# Mutating a minibinder against a SnoaL-like domain-containing protein

Target sequence: MSGAAKTAEYAEDRAAIEDLMARYLFAMDWGDYDAYLDMFTEDGELEFARGTAKGREAIGESVRAFKQAIGNFYKDADGNPAVLRHIIAQTVIRVEGNRAFAVAFWWEMANDGPGGKPKAGTFGTYEDELVKQDGRWLFAKRRILNEFLEGRATGEVNPVRLLDERAERAGA

Starting minibinder sequence: LKGIDPKKLSDKELAALLIEMIRDNEGSIKNPYFKKVLKEATERGVPVTEHMTEEEKLILRAHLQ

All structures and binding outcomes below are computed predictions, not measurements.

## Trial 1: Positions 46 and 63

The binder mutations V46->A and H63->L are together predicted to be neutral. Valine and alanine at 46 both just graze target F73, and leucine at 63 meets target L149 as histidine did. Binder A62 shifts from target F148 to L149, and binder Q65 loses its hydrogen bond to target E108. The starting design remains the best design so far.

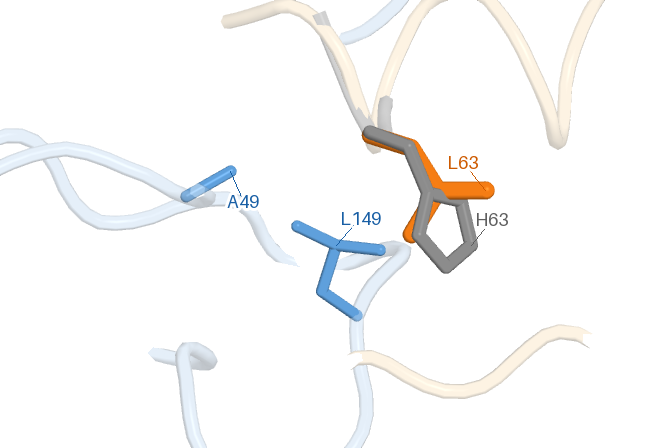
H63->L near target A49 and L149, with the old side chain in gray, the new one in orange and target residues in blue. Only one of the repeated predictions is pictured each time, with dashes for its possible hydrogen bonds; the discussion ignores those that don't recur across predictions.

## Trial 2: Positions 41 and 48

With A41->R and V48->T, predicted affinity is about the same. Both new side chains keep contact with target F73. The binder's loop at 28 and 29 gains hydrogen bonds to target R50, while binder T49 loses its hydrogen bond to the F73 backbone. These changes may offset each other, and the pair is not kept.

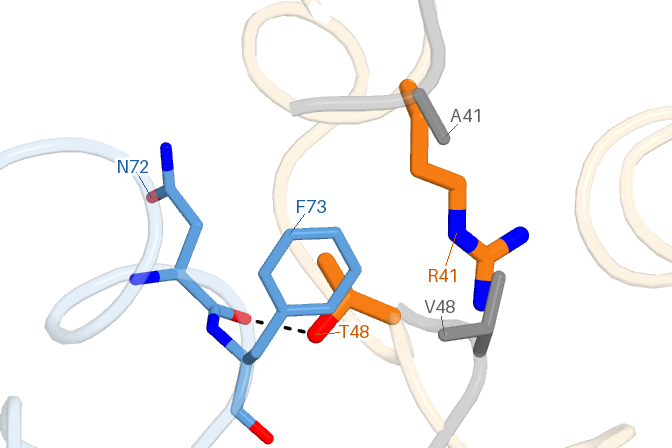
A41->R and V48->T beside target N72 and F73.

## Trial 3: Position 54

E54->W gives a poorer predicted binder. The glutamate, in the binder's fourth helix, forms a salt bridge with target K119 that bulky, uncharged tryptophan cannot make. That loss is a plausible cause, but the mutant has no reliable pose to confirm it, and it is dropped.

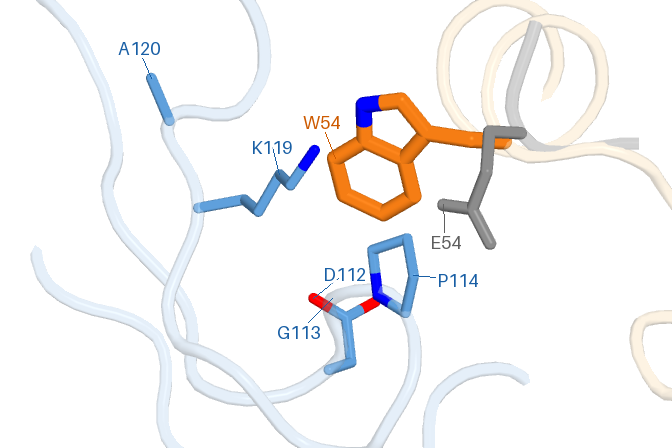
E54->W near target D112, P114 and K119.

## Trial 4: Positions 54 and 57

Combining E54->S with K57->P is predicted to be strongly deleterious, and the mutant's placement is uncertain. Serine gives up the charge that pairs with target K119. Proline may distort the helix just where binder K57 rests against target Y74 and hydrogen-bonds to it through the backbone. Neither mutation is retained.

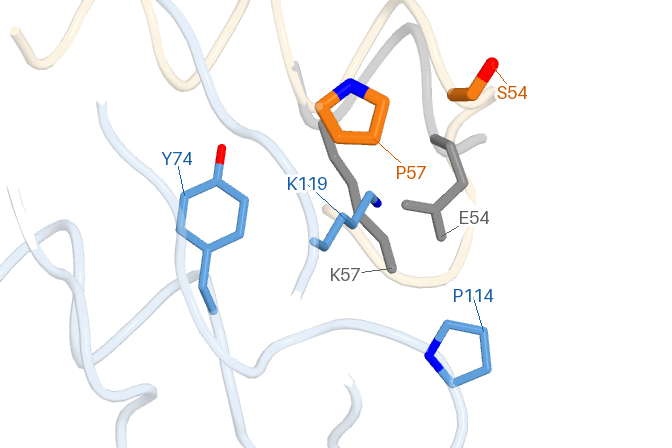
E54->S and K57->P with target Y74, P114 and K119.

## Trial 5: Positions 60 and 63

Predicted affinity is lower with L60->Y and H63->Y. In the starting design, binder L60 lies against target F73 and binder H63 against target L149. The larger tyrosines might crowd this face of the helix, though no dependable pose is available to check. Both are discarded.

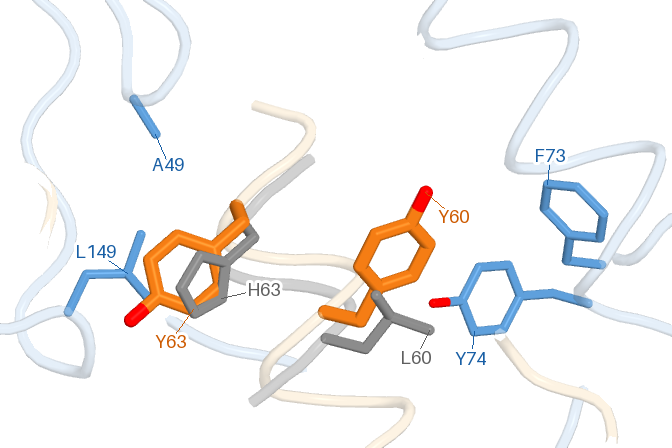
L60->Y and H63->Y among target A49, F73, Y74 and L149.

## Trial 6: Positions 54 and 62

The mutant carrying E54->D and A62->I is a much poorer predicted binder, with an unresolved binding mode. Aspartate keeps the charge that attracts target K119 but has less reach. Isoleucine adds branched bulk where a small alanine meets target F148. Either could be responsible, and the starting design stands.

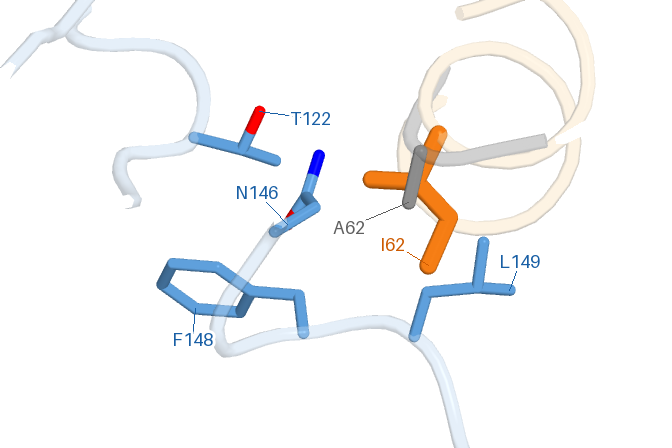
A62->I beside target T122, N146, F148 and L149.

## Trial 7: Positions 57 and 60

K57->R with L60->K lowers predicted affinity sharply. Arginine preserves the positive charge beside target Y74, whereas lysine puts a charge where leucine covers the nonpolar ring of target F73. The second change looks more disruptive, but this is a guess for a pair with no trustworthy pose. It is set aside.

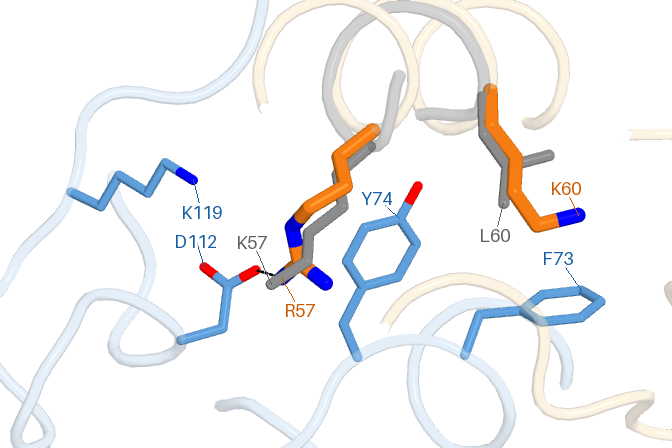
K57->R and L60->K near target F73, Y74, D112 and K119.

## Trial 8: Position 63

On its own, H63->L is predicted to be neutral. Leucine takes over histidine's contact with target L149, which suggests that this spot accepts a medium-sized side chain, whether polar or not. The starting design is still the best design so far.

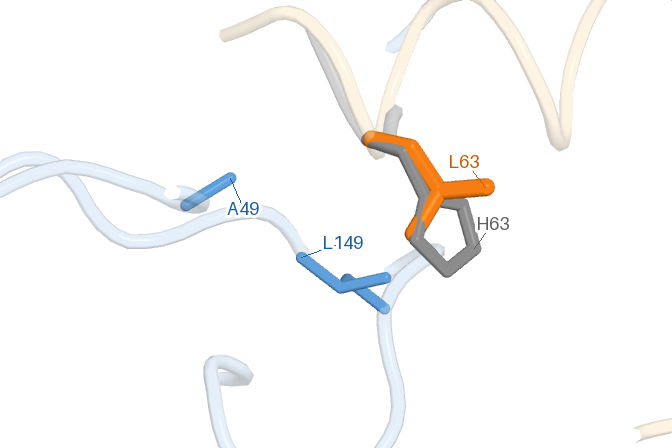
H63->L next to target A49 and L149.

## Trial 9: Positions 42 and 46

Together, T42->V and V46->A are predicted to be beneficial. In the binder's second helix, threonine touched target A69. Valine swaps its hydroxyl for a methyl group, contacts target A65, A69 and F73, and makes a backbone hydrogen bond to target Q68. A46 still only skims F73.

A nonpolar side chain plausibly suits this nonpolar patch, although neither mutation is tested alone. Both are carried forward in the new best design so far.

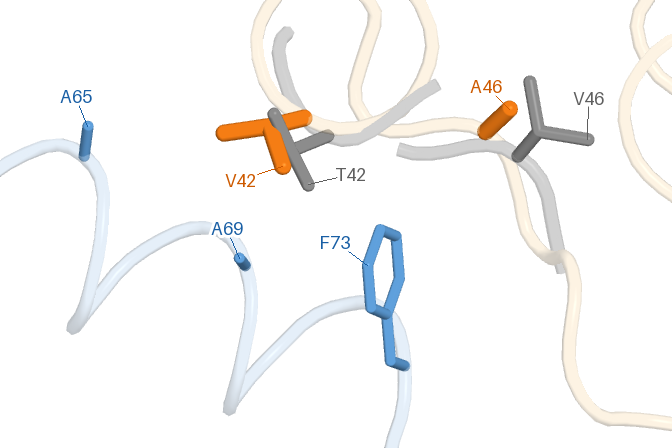
T42->V and V46->A with target A65, A69 and F73.

## Trial 10: Positions 29 and 39

Adding I29->D and K39->A makes a better predicted binder. In the binder's loop, isoleucine lay against target L149 and R152. Aspartate keeps the L149 contact and hydrogen-bonds to the backbone of target G151, which an isoleucine side chain cannot do. Position 39 has no lasting target contact before or after.

Binder V42 also gains contact with target R50, and binder R61 with target I70. The credit cannot be divided between the mutations, and both join the best design so far.

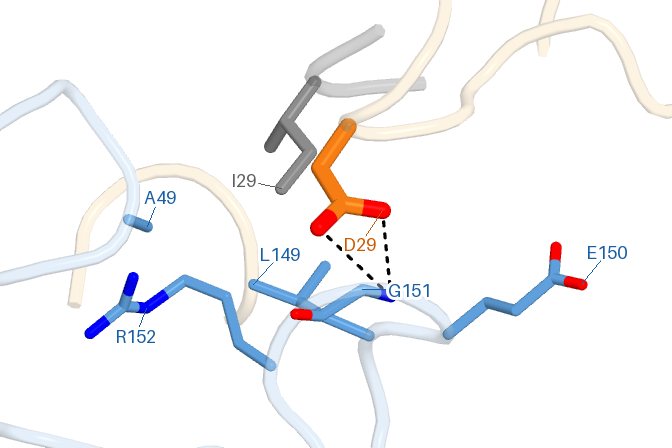
I29->D near target L149, G151 and R152.

## Trial 11: Positions 42 and 60

The pair V42->H and L60->M is predicted to be deleterious. Histidine retains target A69 and F73 and makes a backbone hydrogen bond to target N72, but loses target R50. Methionine touches F73 as leucine did. Binder D29 gains a salt bridge with R50, while binder V48 loses F73 and binder A62 loses target F148. Looser nonpolar packing may outweigh the new bonds, and the pair is not adopted.

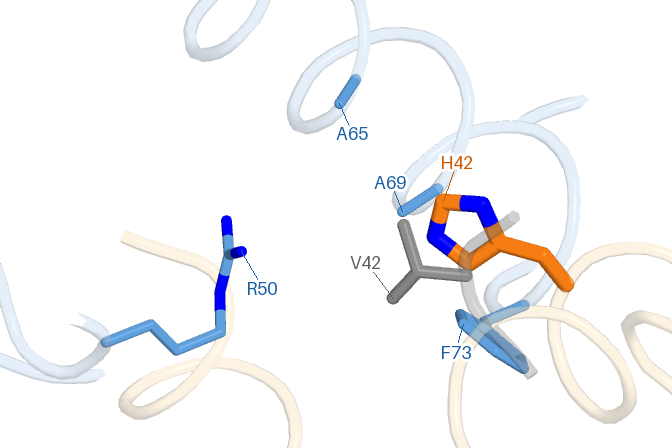
V42->H among target R50, A65, A69 and F73.

## Trial 12: Positions 49 and 64

Predicted affinity is far lower after T49->A and L64->I. Alanine still touches target F73 but lacks the hydroxyl that bonded to its backbone. Isoleucine keeps target F66 and F73 and trades A69 for I70, while binder R61 comes close to the similarly charged target K119. The lost hydrogen bond is one likely cost, and isoleucine's branching may be another. Both mutations are left behind.

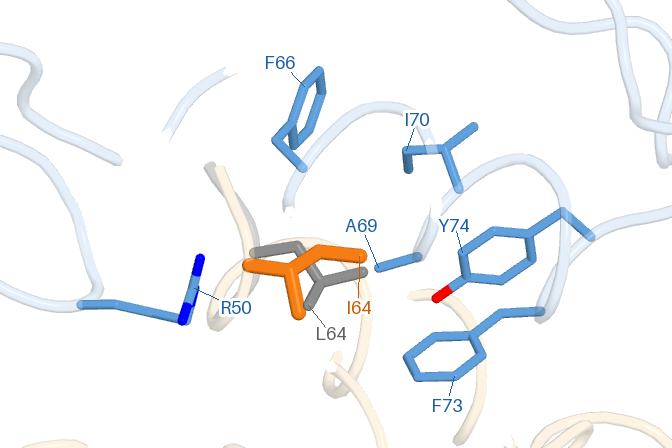
L64->I with target F66, A69, I70 and F73.

## Trial 13: Positions 48 and 64

V48->L with L64->A leaves predicted affinity essentially unchanged. Leucine at 48 only brushes target F73, and alanine at 64 keeps target F66 but no longer reaches A69 or F73. Meanwhile, binder D29 exchanges its bond to target G151 for a salt bridge and backbone hydrogen bond with target R50, which may compensate. The design from trial 10 stays in place.

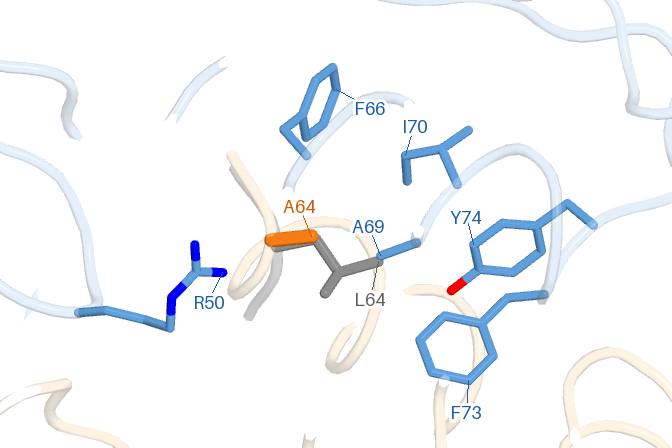
L64->A facing target F66, A69, I70 and F73.

## Trial 14: Position 36

K36->A is predicted to be strongly beneficial. Neither lysine nor alanine at this position in the second helix makes steady contact with the target, so the effect appears indirect. Alanine favors helices, and removing a positive charge may ease the approach to target R50.

Binder D29 leaves target G151 to form a salt bridge and backbone hydrogen bond with R50. That switch also occurs in trials 11 and 13 without a net gain, so the contacts do not fully explain the result. This mutant becomes the best design so far.

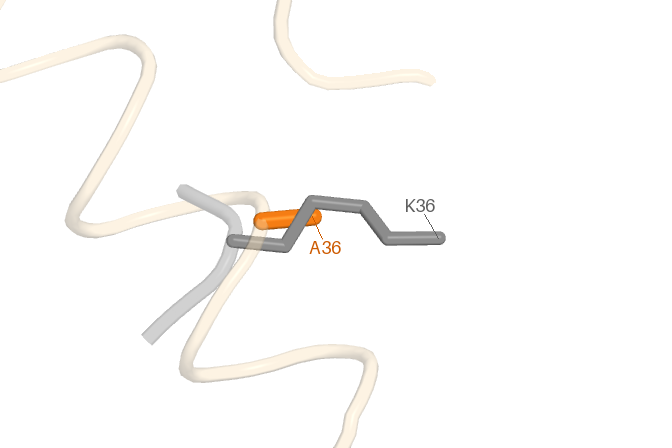
K36->A, with the old binder laid onto the new pose and no target residue close enough to be drawn.

## Trial 15: Positions 54 and 64

Introducing E54->D and L64->G yields a poorer predicted binder. Aspartate keeps the salt bridge to target K119. Glycine, however, just grazes target F48 and F66, where leucine nestled against F66, A69 and F73. The backbone hydrogen bonds from binder positions 63 and 64 to target R50 also vanish. Glycine may loosen the end of the helix, though the shorter acid could contribute too. Neither is kept.

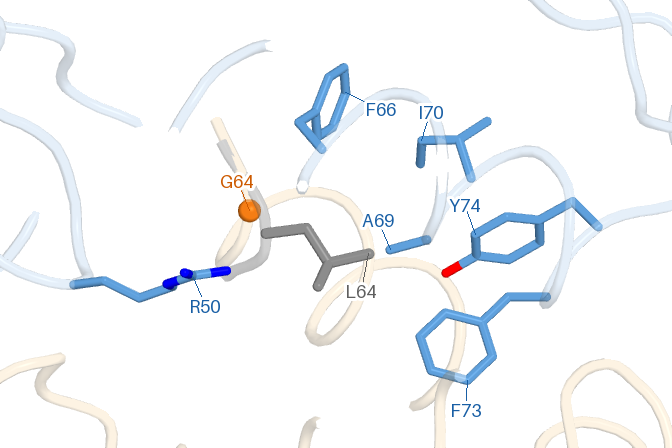
L64->G near target R50, F66, A69 and F73.

## Trial 16: Position 41

By itself, A41->V is predicted to be strongly deleterious. Valine touches target F73 as alanine did, but binder L38 loses its contact with that ring. Arginine was tolerated here in trial 2, in an earlier design and alongside another mutation, so size alone is an unlikely explanation. Valine branches close to the backbone, which may suit this helical site poorly. Alanine stays.

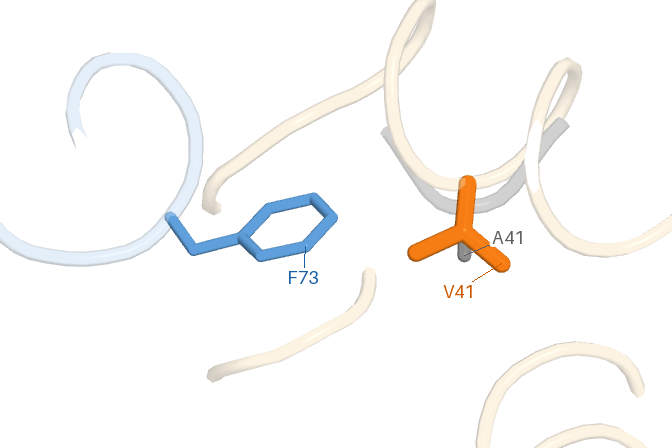
A41->V beside target F73.

## Trial 17: Positions 28 and 62

With S28->Q and A62->L, predicted affinity drops steeply. Glutamine makes fuller contact with target R50 than serine did. Leucine keeps target T122 but exchanges N146 and L149 for F148. The binder also loses the salt bridge from E54 to target K119 and the packing of K57 against target Y74. Bulk at 62 may displace the helix, which would fit trial 6 as well. The pair is dropped.

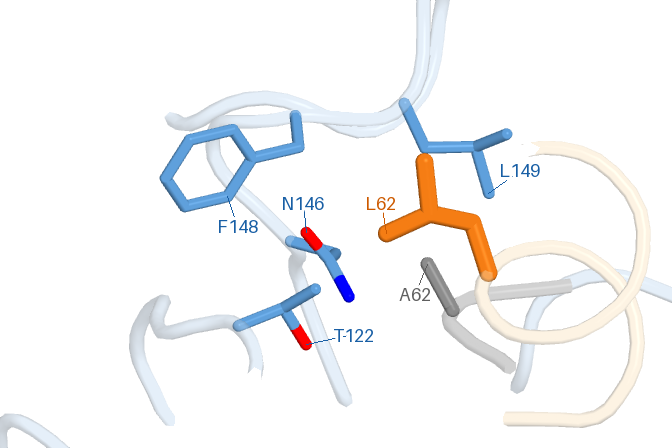
A62->L among target T122, N146, F148 and L149.

## Trial 18: Positions 57 and 60

K57->M combined with L60->E makes a much poorer predicted binder. Methionine stays against target Y74 but loses the backbone hydrogen bond to it. Glutamate gains a hydrogen bond to Y74, yet places a charge against target F73, probably at a cost in desolvation. Binder L38 also loses F73, and binder L58 loses target G121. Neither mutation is carried forward.

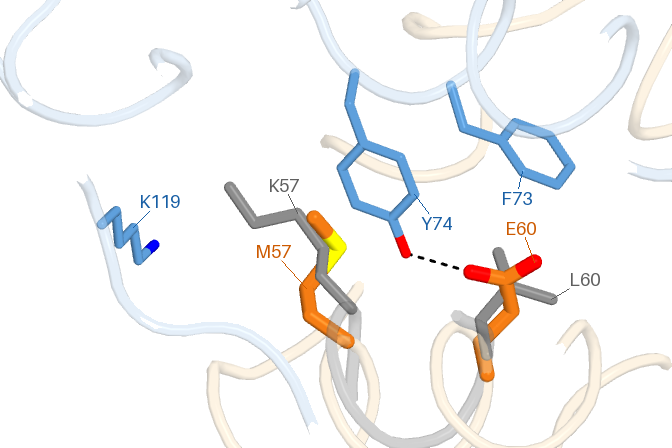
K57->M and L60->E near target F73, Y74 and K119.

## The final design

The best design overall comes from trial 14. It carries I29->D, K36->A, K39->A, T42->V and V46->A, has a confidently modelled interface, and is a far better predicted binder than the start.

Final sequence: LKGIDPKKLSDKELAALLIEMIRDNEGSDKNPYFKAVLAEAVERGAPVTEHMTEEEKLILRAHLQ

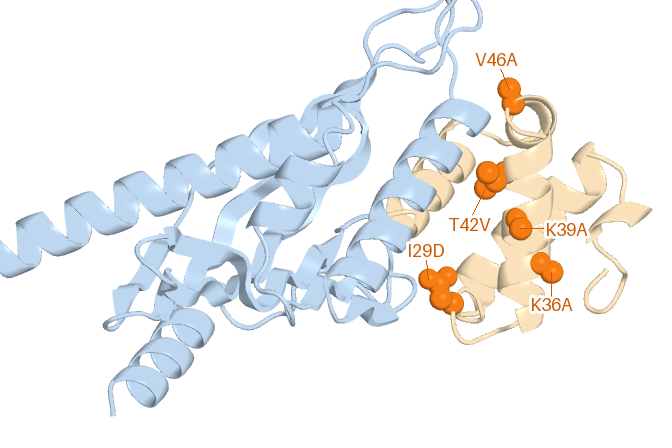
The whole final complex, with the target in pale blue, the binder in pale orange and side chains that differ from the start as orange spheres.

## What this target wants from a binder

The predictions favor a largely nonpolar cover for target F73 and its neighbors F66 and A69, supplied by binder L38, A41, V42, L60 and L64. Binder T49 adds a hydroxyl that bonds to the F73 backbone. Along the fourth helix, K57 lies against target Y74, L58 meets target T122 and F148, and a small A62 fits beside target N146 and L149.

The modelled interface also pairs opposite charges: binder D29 with target R50, E54 with K119, and R61 with E108 and D112. Binder Q65 hydrogen-bonds to target H86. Away from the interface, alanine is favored over lysine at binder position 36, while positions 48 and 63 tolerate some variation.

The clearest changes to avoid, according to the predictions, are valine at binder position 41 and tryptophan at 54. Paired mutations also argue, less directly, against charge at 60, bulk at 62, proline at 57, glycine at 64 and losing the hydroxyl at 49.